A nanobody against a bacterial OB-fold protein

The surface covered by this nanobody consists of the strands of a small OB-fold protein from Pseudomonadota and the loops that flank them. It presents aromatic and aliphatic side chains, several prolines, a few charges and stretches of exposed backbone.

Target sequence: MSGDTLLPFAEGIFTGDGTITELVGSLCTACGAQHFPARTHCPDDMTETETVNLGGSGTLYSATVIRTKPPFGLPAPYAVGYVDLDAHPLRIFMLLDPAHTEDFRIGMPLDLRSGALGVGLGGEPCIRPYFTPALKD

Starting nanobody: QVQLAESGGGLVQPGGSLRLSCSASGGDFIIEDAGWYRQAPGKQRELVASILGPFGTRTNYADSVKGRFTISRDNVEKRVYLEMNNLKPEDTAVYYCNAVVLFADYWGQGTQVTVSS

Here is the predicted structure of the unmutated complex.
Amino acid sequence: MSGDTLLPFAEGIFTGDGTITELVGSLCTACGAQHFPARTHCPDDMTETETVNLGGSGTLYSATVIRTKPPFGLPAPYAVGYVDLDAHPLRIFMLLDPAHTEDFRIGMPLDLRSGALGVGLGGEPCIRPYFTPALKD
Amino acid sequence: QVQLAESGGGLVQPGGSLRLSCSASGGDFIIEDAGWYRQAPGKQRELVASILGPFGTRTNYADSVKGRFTISRDNVEKRVYLEMNNLKPEDTAVYYCNAVVLFADYWGQGTQVTVSS
Repeated sequence: MSGDTLLPFAEGIFTGDGTITELVGSLCTACGAQHFPARTHCPDDMTETETVNLGGSGTLYSATVIRTKPPFGLPAPYAVGYVDLDAHPLRIFMLLDPAHTEDFRIGMPLDLRSGALGVGLGGEPCIRPYFTPALKD
Repeated sequence: QVQLAESGGGLVQPGGSLRLSCSASGGDFIIEDAGWYRQAPGKQRELVASILGPFGTRTNYADSVKGRFTISRDNVEKRVYLEMNNLKPEDTAVYYCNAVVLFADYWGQGTQVTVSS
């Protein structure tokens, strides 16, 4: 990959083939609890976990706009929020699409996307996942 | 960039108490999940306590520390605490703060806790 191709901001957070972006989480092998981002040990029973694919669709539960001092070269303002995943019984805290920072509403259907956004830990441009309002059709 | 710094470690006698603090810096962000881990010489790092979600609604503890340790957080100051009471020699370890920020785990450099007569 030349300097024209951006890399994910971190490994182990999401996957995708350019068409579909999906999150990677963890599954407790003892109690079945799931978490995002992946936890190496289950918070309920301290059992080591396995990775699990959490999909890429959800429903907005809440949103918060952060207006100053964004980390990682994110725009100001940027939005984060809780998303209820459609295919897993899990509510996660996620980055929301900066193009729609002021447009999110509770109950809105969301699709996961990835694209160039902010910088990685070394300061390099990178790909980040974010939830965006789902397209109708 | 996001950084975590632990403080409050030290030398303490058995039965004593310590309060560990973890400060997060590097911008305006919300700490999602947080936890304390420890690693004794020759052993793997183990989870000691965790507090889940930005609003701190669920805590969990290793069996070896239940009833003696308490995790808490201050979201405004971006701090995570571990109150350690009735300390025992087997609690001797380097204690590490862990926090999730924007989907990634961050770790402090660790603070030494030594419980000895």

Residues are numbered sequentially along each chain, without an antibody numbering scheme. All structures and binding outcomes here came from computational prediction, and none was measured in an experiment.

The first design carried P54G in CDR2, where the proline rested against target Tyr82 and Phe93. It ranked level with the starting nanobody and was set aside. Glycine only grazed Tyr82, which suggested that the ring's contacts were dispensable.

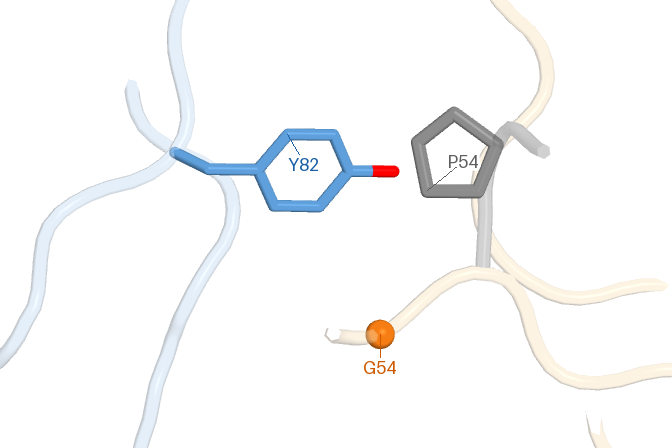
P54G beside target Tyr82, with the old side chain in gray laid onto the new pose, the new residue in orange and the target in blue. Throughout, dashed lines are the polar contacts of just the one model drawn; some don't hold up in repeat predictions, and the text doesn't count them.

D28N altered a CDR1 aspartate that lay along target Thr68 and Lys69, hydrogen bonded to Thr68, and used its backbone to bond with Lys69 and Tyr78. Predicted affinity held steady. Asparagine kept these contacts and added a bond to the Thr68 backbone, so the negative charge seemed unnecessary.

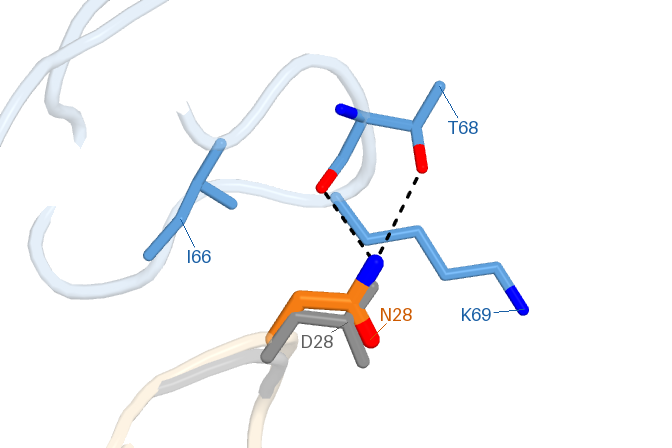
D28N with target Ile66, Thr68 and Lys69.

P54A again replaced the proline facing target Tyr82 and Phe93. This design ranked better and became the current lead. Alanine touched both rings and formed a backbone hydrogen bond to Tyr82, while binder Ile30 reached target Thr64 and binder Phe55 left Tyr82. Alanine may have combined a backbone NH, which proline lacks, with nonpolar contact that glycine could not supply.

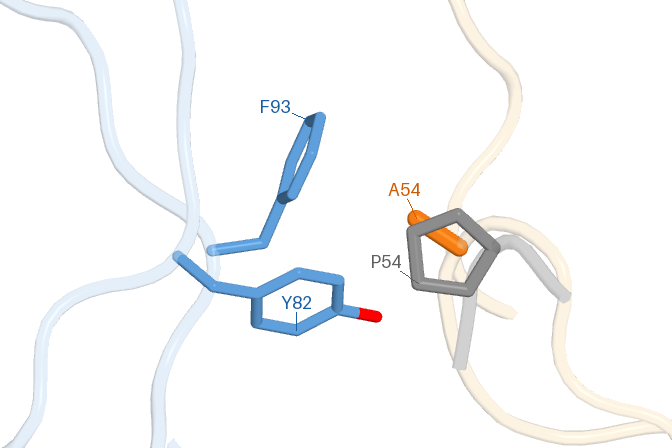
P54A with target Tyr82 and Phe93.

F29V shortened a CDR1 side chain that leaned on target Pro71. The modelled interaction got weaker. Valine still met Pro71, but the nanobody shifted: its framework gained contacts with target His41 and Met46, while CDR1 lost some with Thr64, Lys69 and Tyr78. The larger ring had perhaps helped to seat the loop.

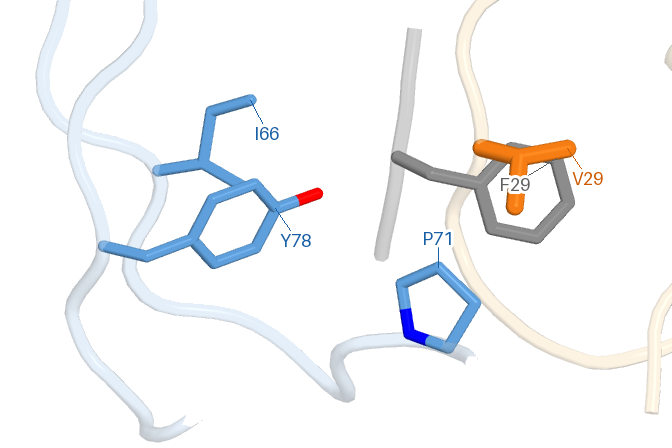
F29V with target Ile66, Pro71 and Tyr78.

With D28Y, tyrosine took the place of the aspartate bonded to target Thr68, Lys69 and Tyr78. The result was a far poorer predicted binder. Tyrosine merely brushed Lys69 and Pro71, and the pose moved, separating binder Ile30 from target Thr64 and Ile66 and breaking the bond from binder Ala54 to Tyr82. The ring was probably too bulky for this position.

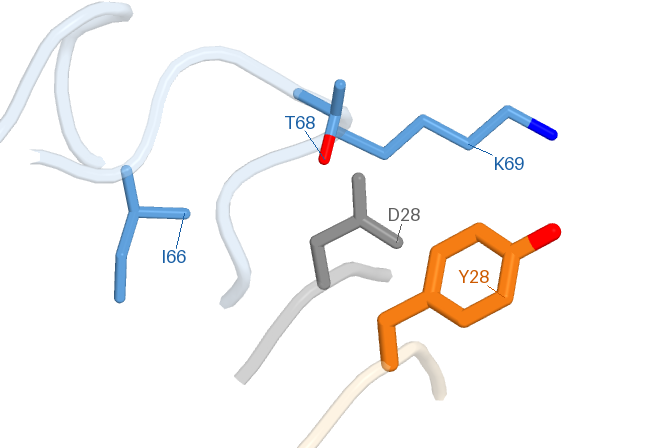
D28Y with target Ile66, Thr68 and Lys69.

F103E put a charge into CDR3, where phenylalanine had sat against target Phe9, Ile13, Met94 and Leu95. Predicted affinity rose, and the mutation joined P54A in the current lead. Glutamate lay against Phe36 and Met94 and hydrogen bonded to the Leu95 backbone. Binder Leu47 also gained target Pro43 and Met46, and binder Val100 gained Pro37. This seemingly hydrophobic site evidently held a backbone partner that a phenyl ring could not satisfy.

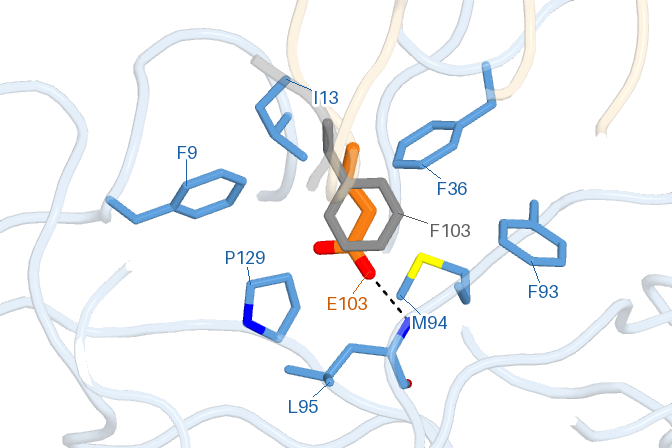
F103E with target Phe9, Ile13, Phe36, Met94 and Leu95.

E32Q neutralized a CDR1 glutamate adjoining target Phe93. The ranking hardly moved, and the lead stood. Glutamine kept that contact, which apparently needed no charge. Elsewhere, gains and losses may have cancelled: binder Glu103 reached target Phe9 and Ile13 and paired with Arg128, while binder Leu102 left Phe72 and Leu74.

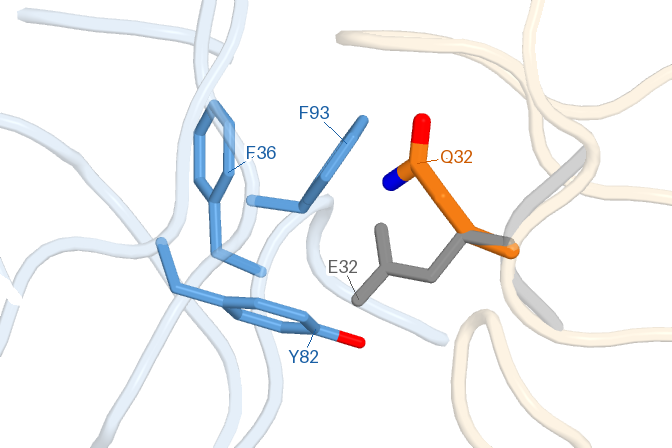
E32Q with target Phe36, Tyr82 and Phe93.

D28Q lengthened and neutralized the residue beside target Thr68 and Lys69. No appreciable change in binding was predicted. Glutamine lost the side-chain hydrogen bond to Thr68 but preserved the backbone bonds to Lys69 and Tyr78. Together with the asparagine and tyrosine results, this suggested that a polar side chain of modest bulk sufficed.

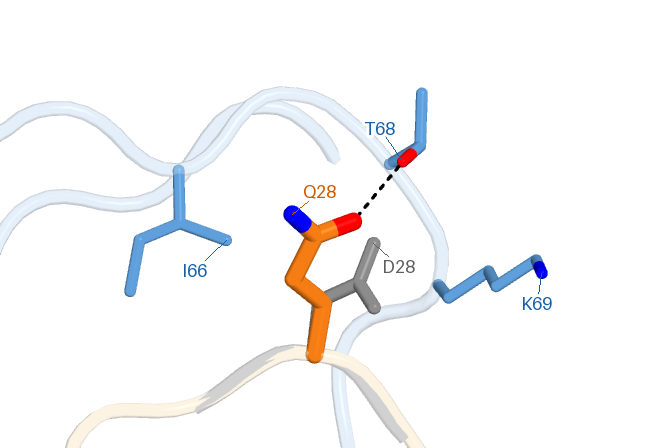
D28Q with target Ile66, Thr68 and Lys69.

L102K replaced a CDR3 leucine nestled against target Pro71, Phe72 and Leu74. It ranked far worse. The complex could not be modelled with confidence, so no new contacts could be assigned. A charged amine would plausibly be a poor substitute for leucine among such nonpolar neighbors.

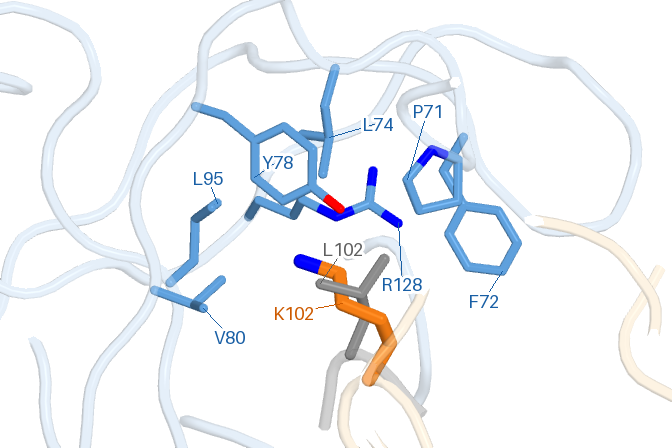
L102K with target Pro71, Phe72, Leu74 and Val80.

G27A added a methyl group to a CDR1 glycine that only skimmed target Lys69. The modelled interaction stayed about as strong. Alanine touched Pro71 as binder Phe29 let go of it, apparently an even exchange.

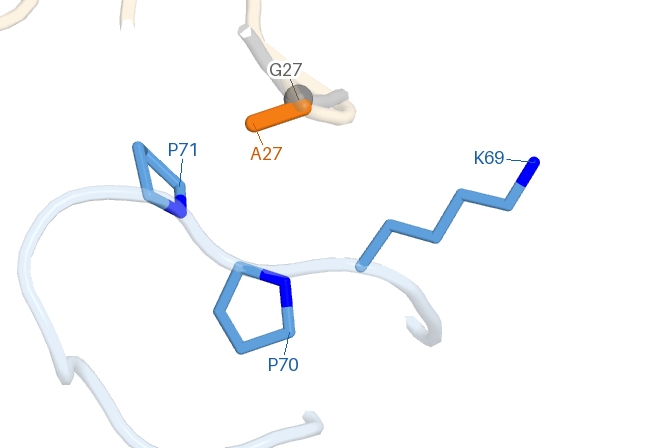
G27A with target Lys69, Pro70 and Pro71.

G53I placed a branched side chain in CDR2, where glycine had marginal contact with target Tyr82. The design ranked alongside the current lead without replacing it. Isoleucine scarcely reached Tyr82 either. Binder Glu32 gained a hydrogen bond to that tyrosine while binder Ala54 lost its own, possibly offsetting the gain.

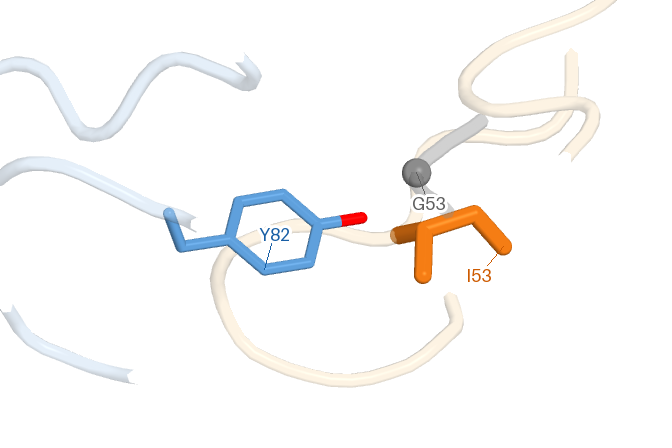
G53I with target Tyr82.

L102G removed the side chain that met target Pro71, Phe72 and Leu74. Predicted affinity fell sharply. Glycine made only faint contact with Phe93, and binder Ala54 lost its hold on that ring. Since lysine had also fared badly, the position appeared to need nonpolar bulk.

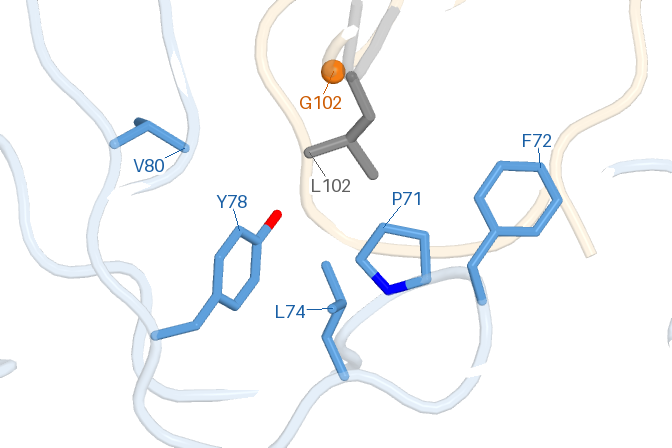
L102G with target Pro71, Phe72, Leu74 and Val80.

L52F enlarged a CDR2 leucine at the fringe of target Pro43 and Asp44. Predicted binding was essentially unchanged. Phenylalanine settled against Pro43, but the added contact seemed to be worth little.

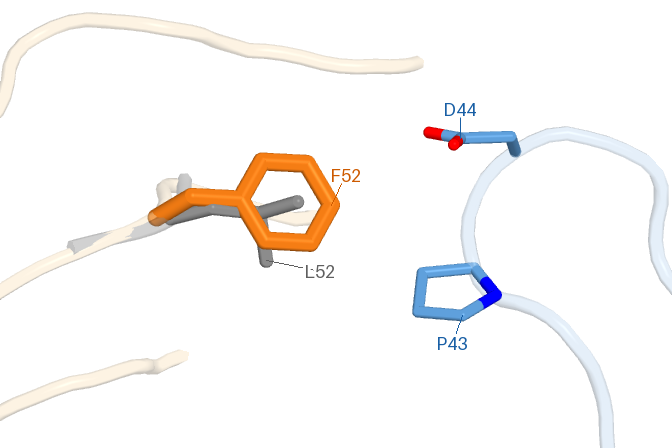
L52F with target Pro43 and Asp44.

D105N converted a CDR3 aspartate, only just within reach of target Ala38 and Arg39, into its amide. This was predicted to strengthen binding, and the mutation entered the current lead. Asparagine hydrogen bonded to the Ala38 backbone, probably because its amide can donate to a carbonyl as a carboxylate cannot. Binder Tyr37 and Leu47 also gained target His41, and binder Ser50 gained Pro43. Binder Asp28 lost contacts with Thr68 and Lys69, so the benefit may have involved a wider resettling.

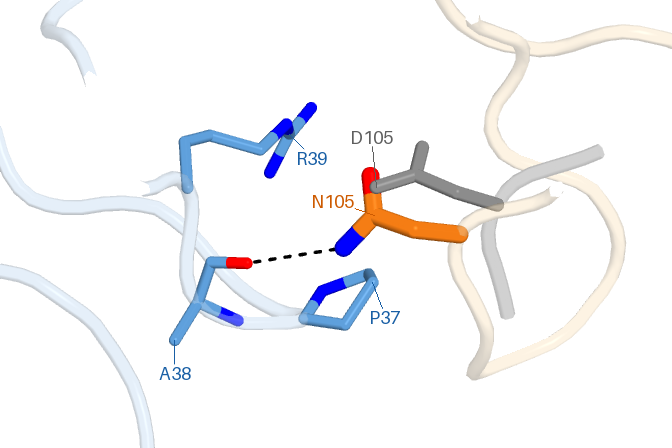
D105N with target Pro37, Ala38 and Arg39.

S50V exchanged a CDR2 serine that touched target Pro43 and hydrogen bonded to its backbone. The design ranked no better or worse, and the lead was kept. Valine retained the contact without the bond. Binder Asn60 traded its packing against target Asp44 for a hydrogen bond to that residue's backbone, perhaps in compensation.

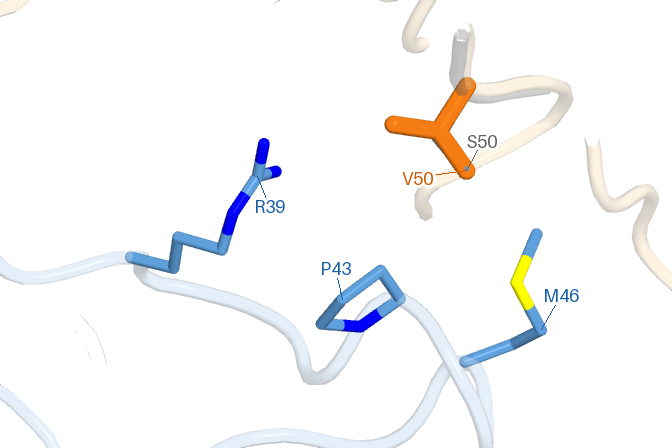
S50V with target Arg39, Pro43 and Met46.

L102G was then made in the updated lead, where the leucine sat among target Phe72, Val80, Phe93 and Met94 and its backbone bonded to Arg128. The modelled interaction weakened. Glycine only grazed Pro37 and Phe93. Binder Gln1 reached target Phe72, but binder Val2 and Val101 left it, and binder Glu32 left Phe93. The leucine thus seemed both to fill a hydrophobic site and to steady nearby contacts.

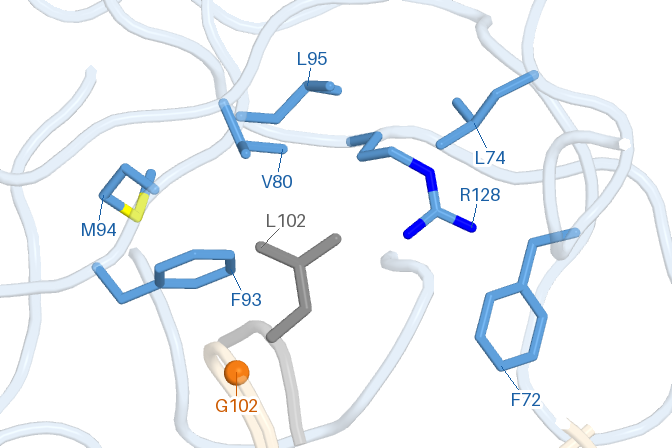
L102G with target Phe72, Val80, Phe93, Met94 and Arg128.

E32W introduced a large aromatic side chain where glutamate touched target Phe93. It was a poorer predicted binder than the current lead. Tryptophan reached both Tyr82 and Phe93, but binder Leu102 lost its contact with target Val80 and its bond to Arg128. As the similarly sized glutamine had been tolerated in place of glutamate, the indole's bulk was the likely cause.

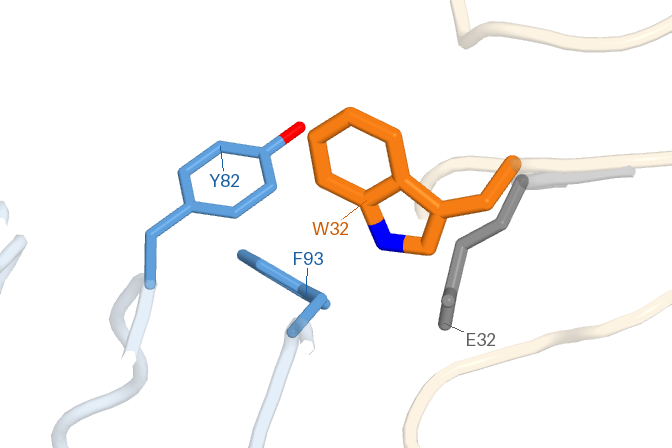
E32W with target Tyr82 and Phe93.

The best design overall combined P54A, F103E and D105N. It ranked far better than the starting nanobody, and its interface was predicted with confidence.

Final nanobody: QVQLAESGGGLVQPGGSLRLSCSASGGDFIIEDAGWYRQAPGKQRELVASILGAFGTRTNYADSVKGRFTISRDNVEKRVYLEMNNLKPEDTAVYYCNAVVLEANYWGQGTQVTVSS

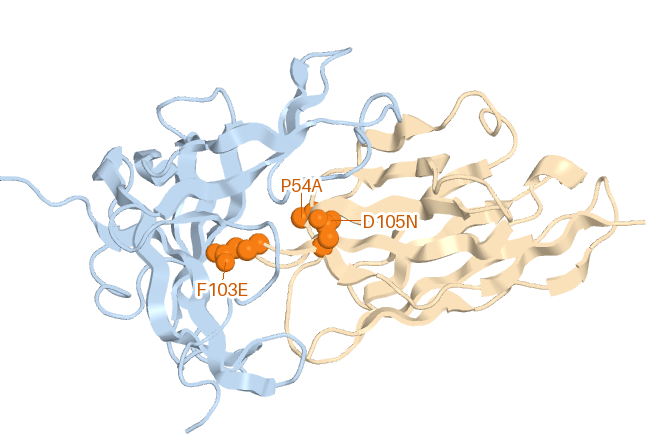
The whole final complex, with the target in pale blue, the nanobody in pale orange and the side chains that differ from the start as orange spheres.

The predictions favored a CDR3 that joined hydrophobic packing to hydrogen bonds with the target's backbone. Position 102 called for a nonpolar side chain such as leucine, set among target Phe72, Val80, Phe93 and Met94. Glutamate was preferred at 103, where it bonded to the Leu95 backbone and, in the final complex, paired with Arg128. Asparagine was preferred at 105, facing the Ala38 backbone. Alanine suited 54 in CDR2, although its bond to Tyr82 was not among the final contacts.

Around this core, binder Val2, Val101 and Tyr106 gathered on target Phe72, binder Tyr37 and Leu47 met His41, and binder Asp33 and Arg58 formed salt bridges with Arg39 and Asp44, respectively. These positions were never mutated, so their individual worth remained unknown. The substitutions tried at 27, 50, 52 and 53 made little difference, and 28 and 32 accepted neutral amides. The predictions argued against lysine or glycine at 102, bulky aromatics at 28 and 32, and shrinking Phe29 to valine.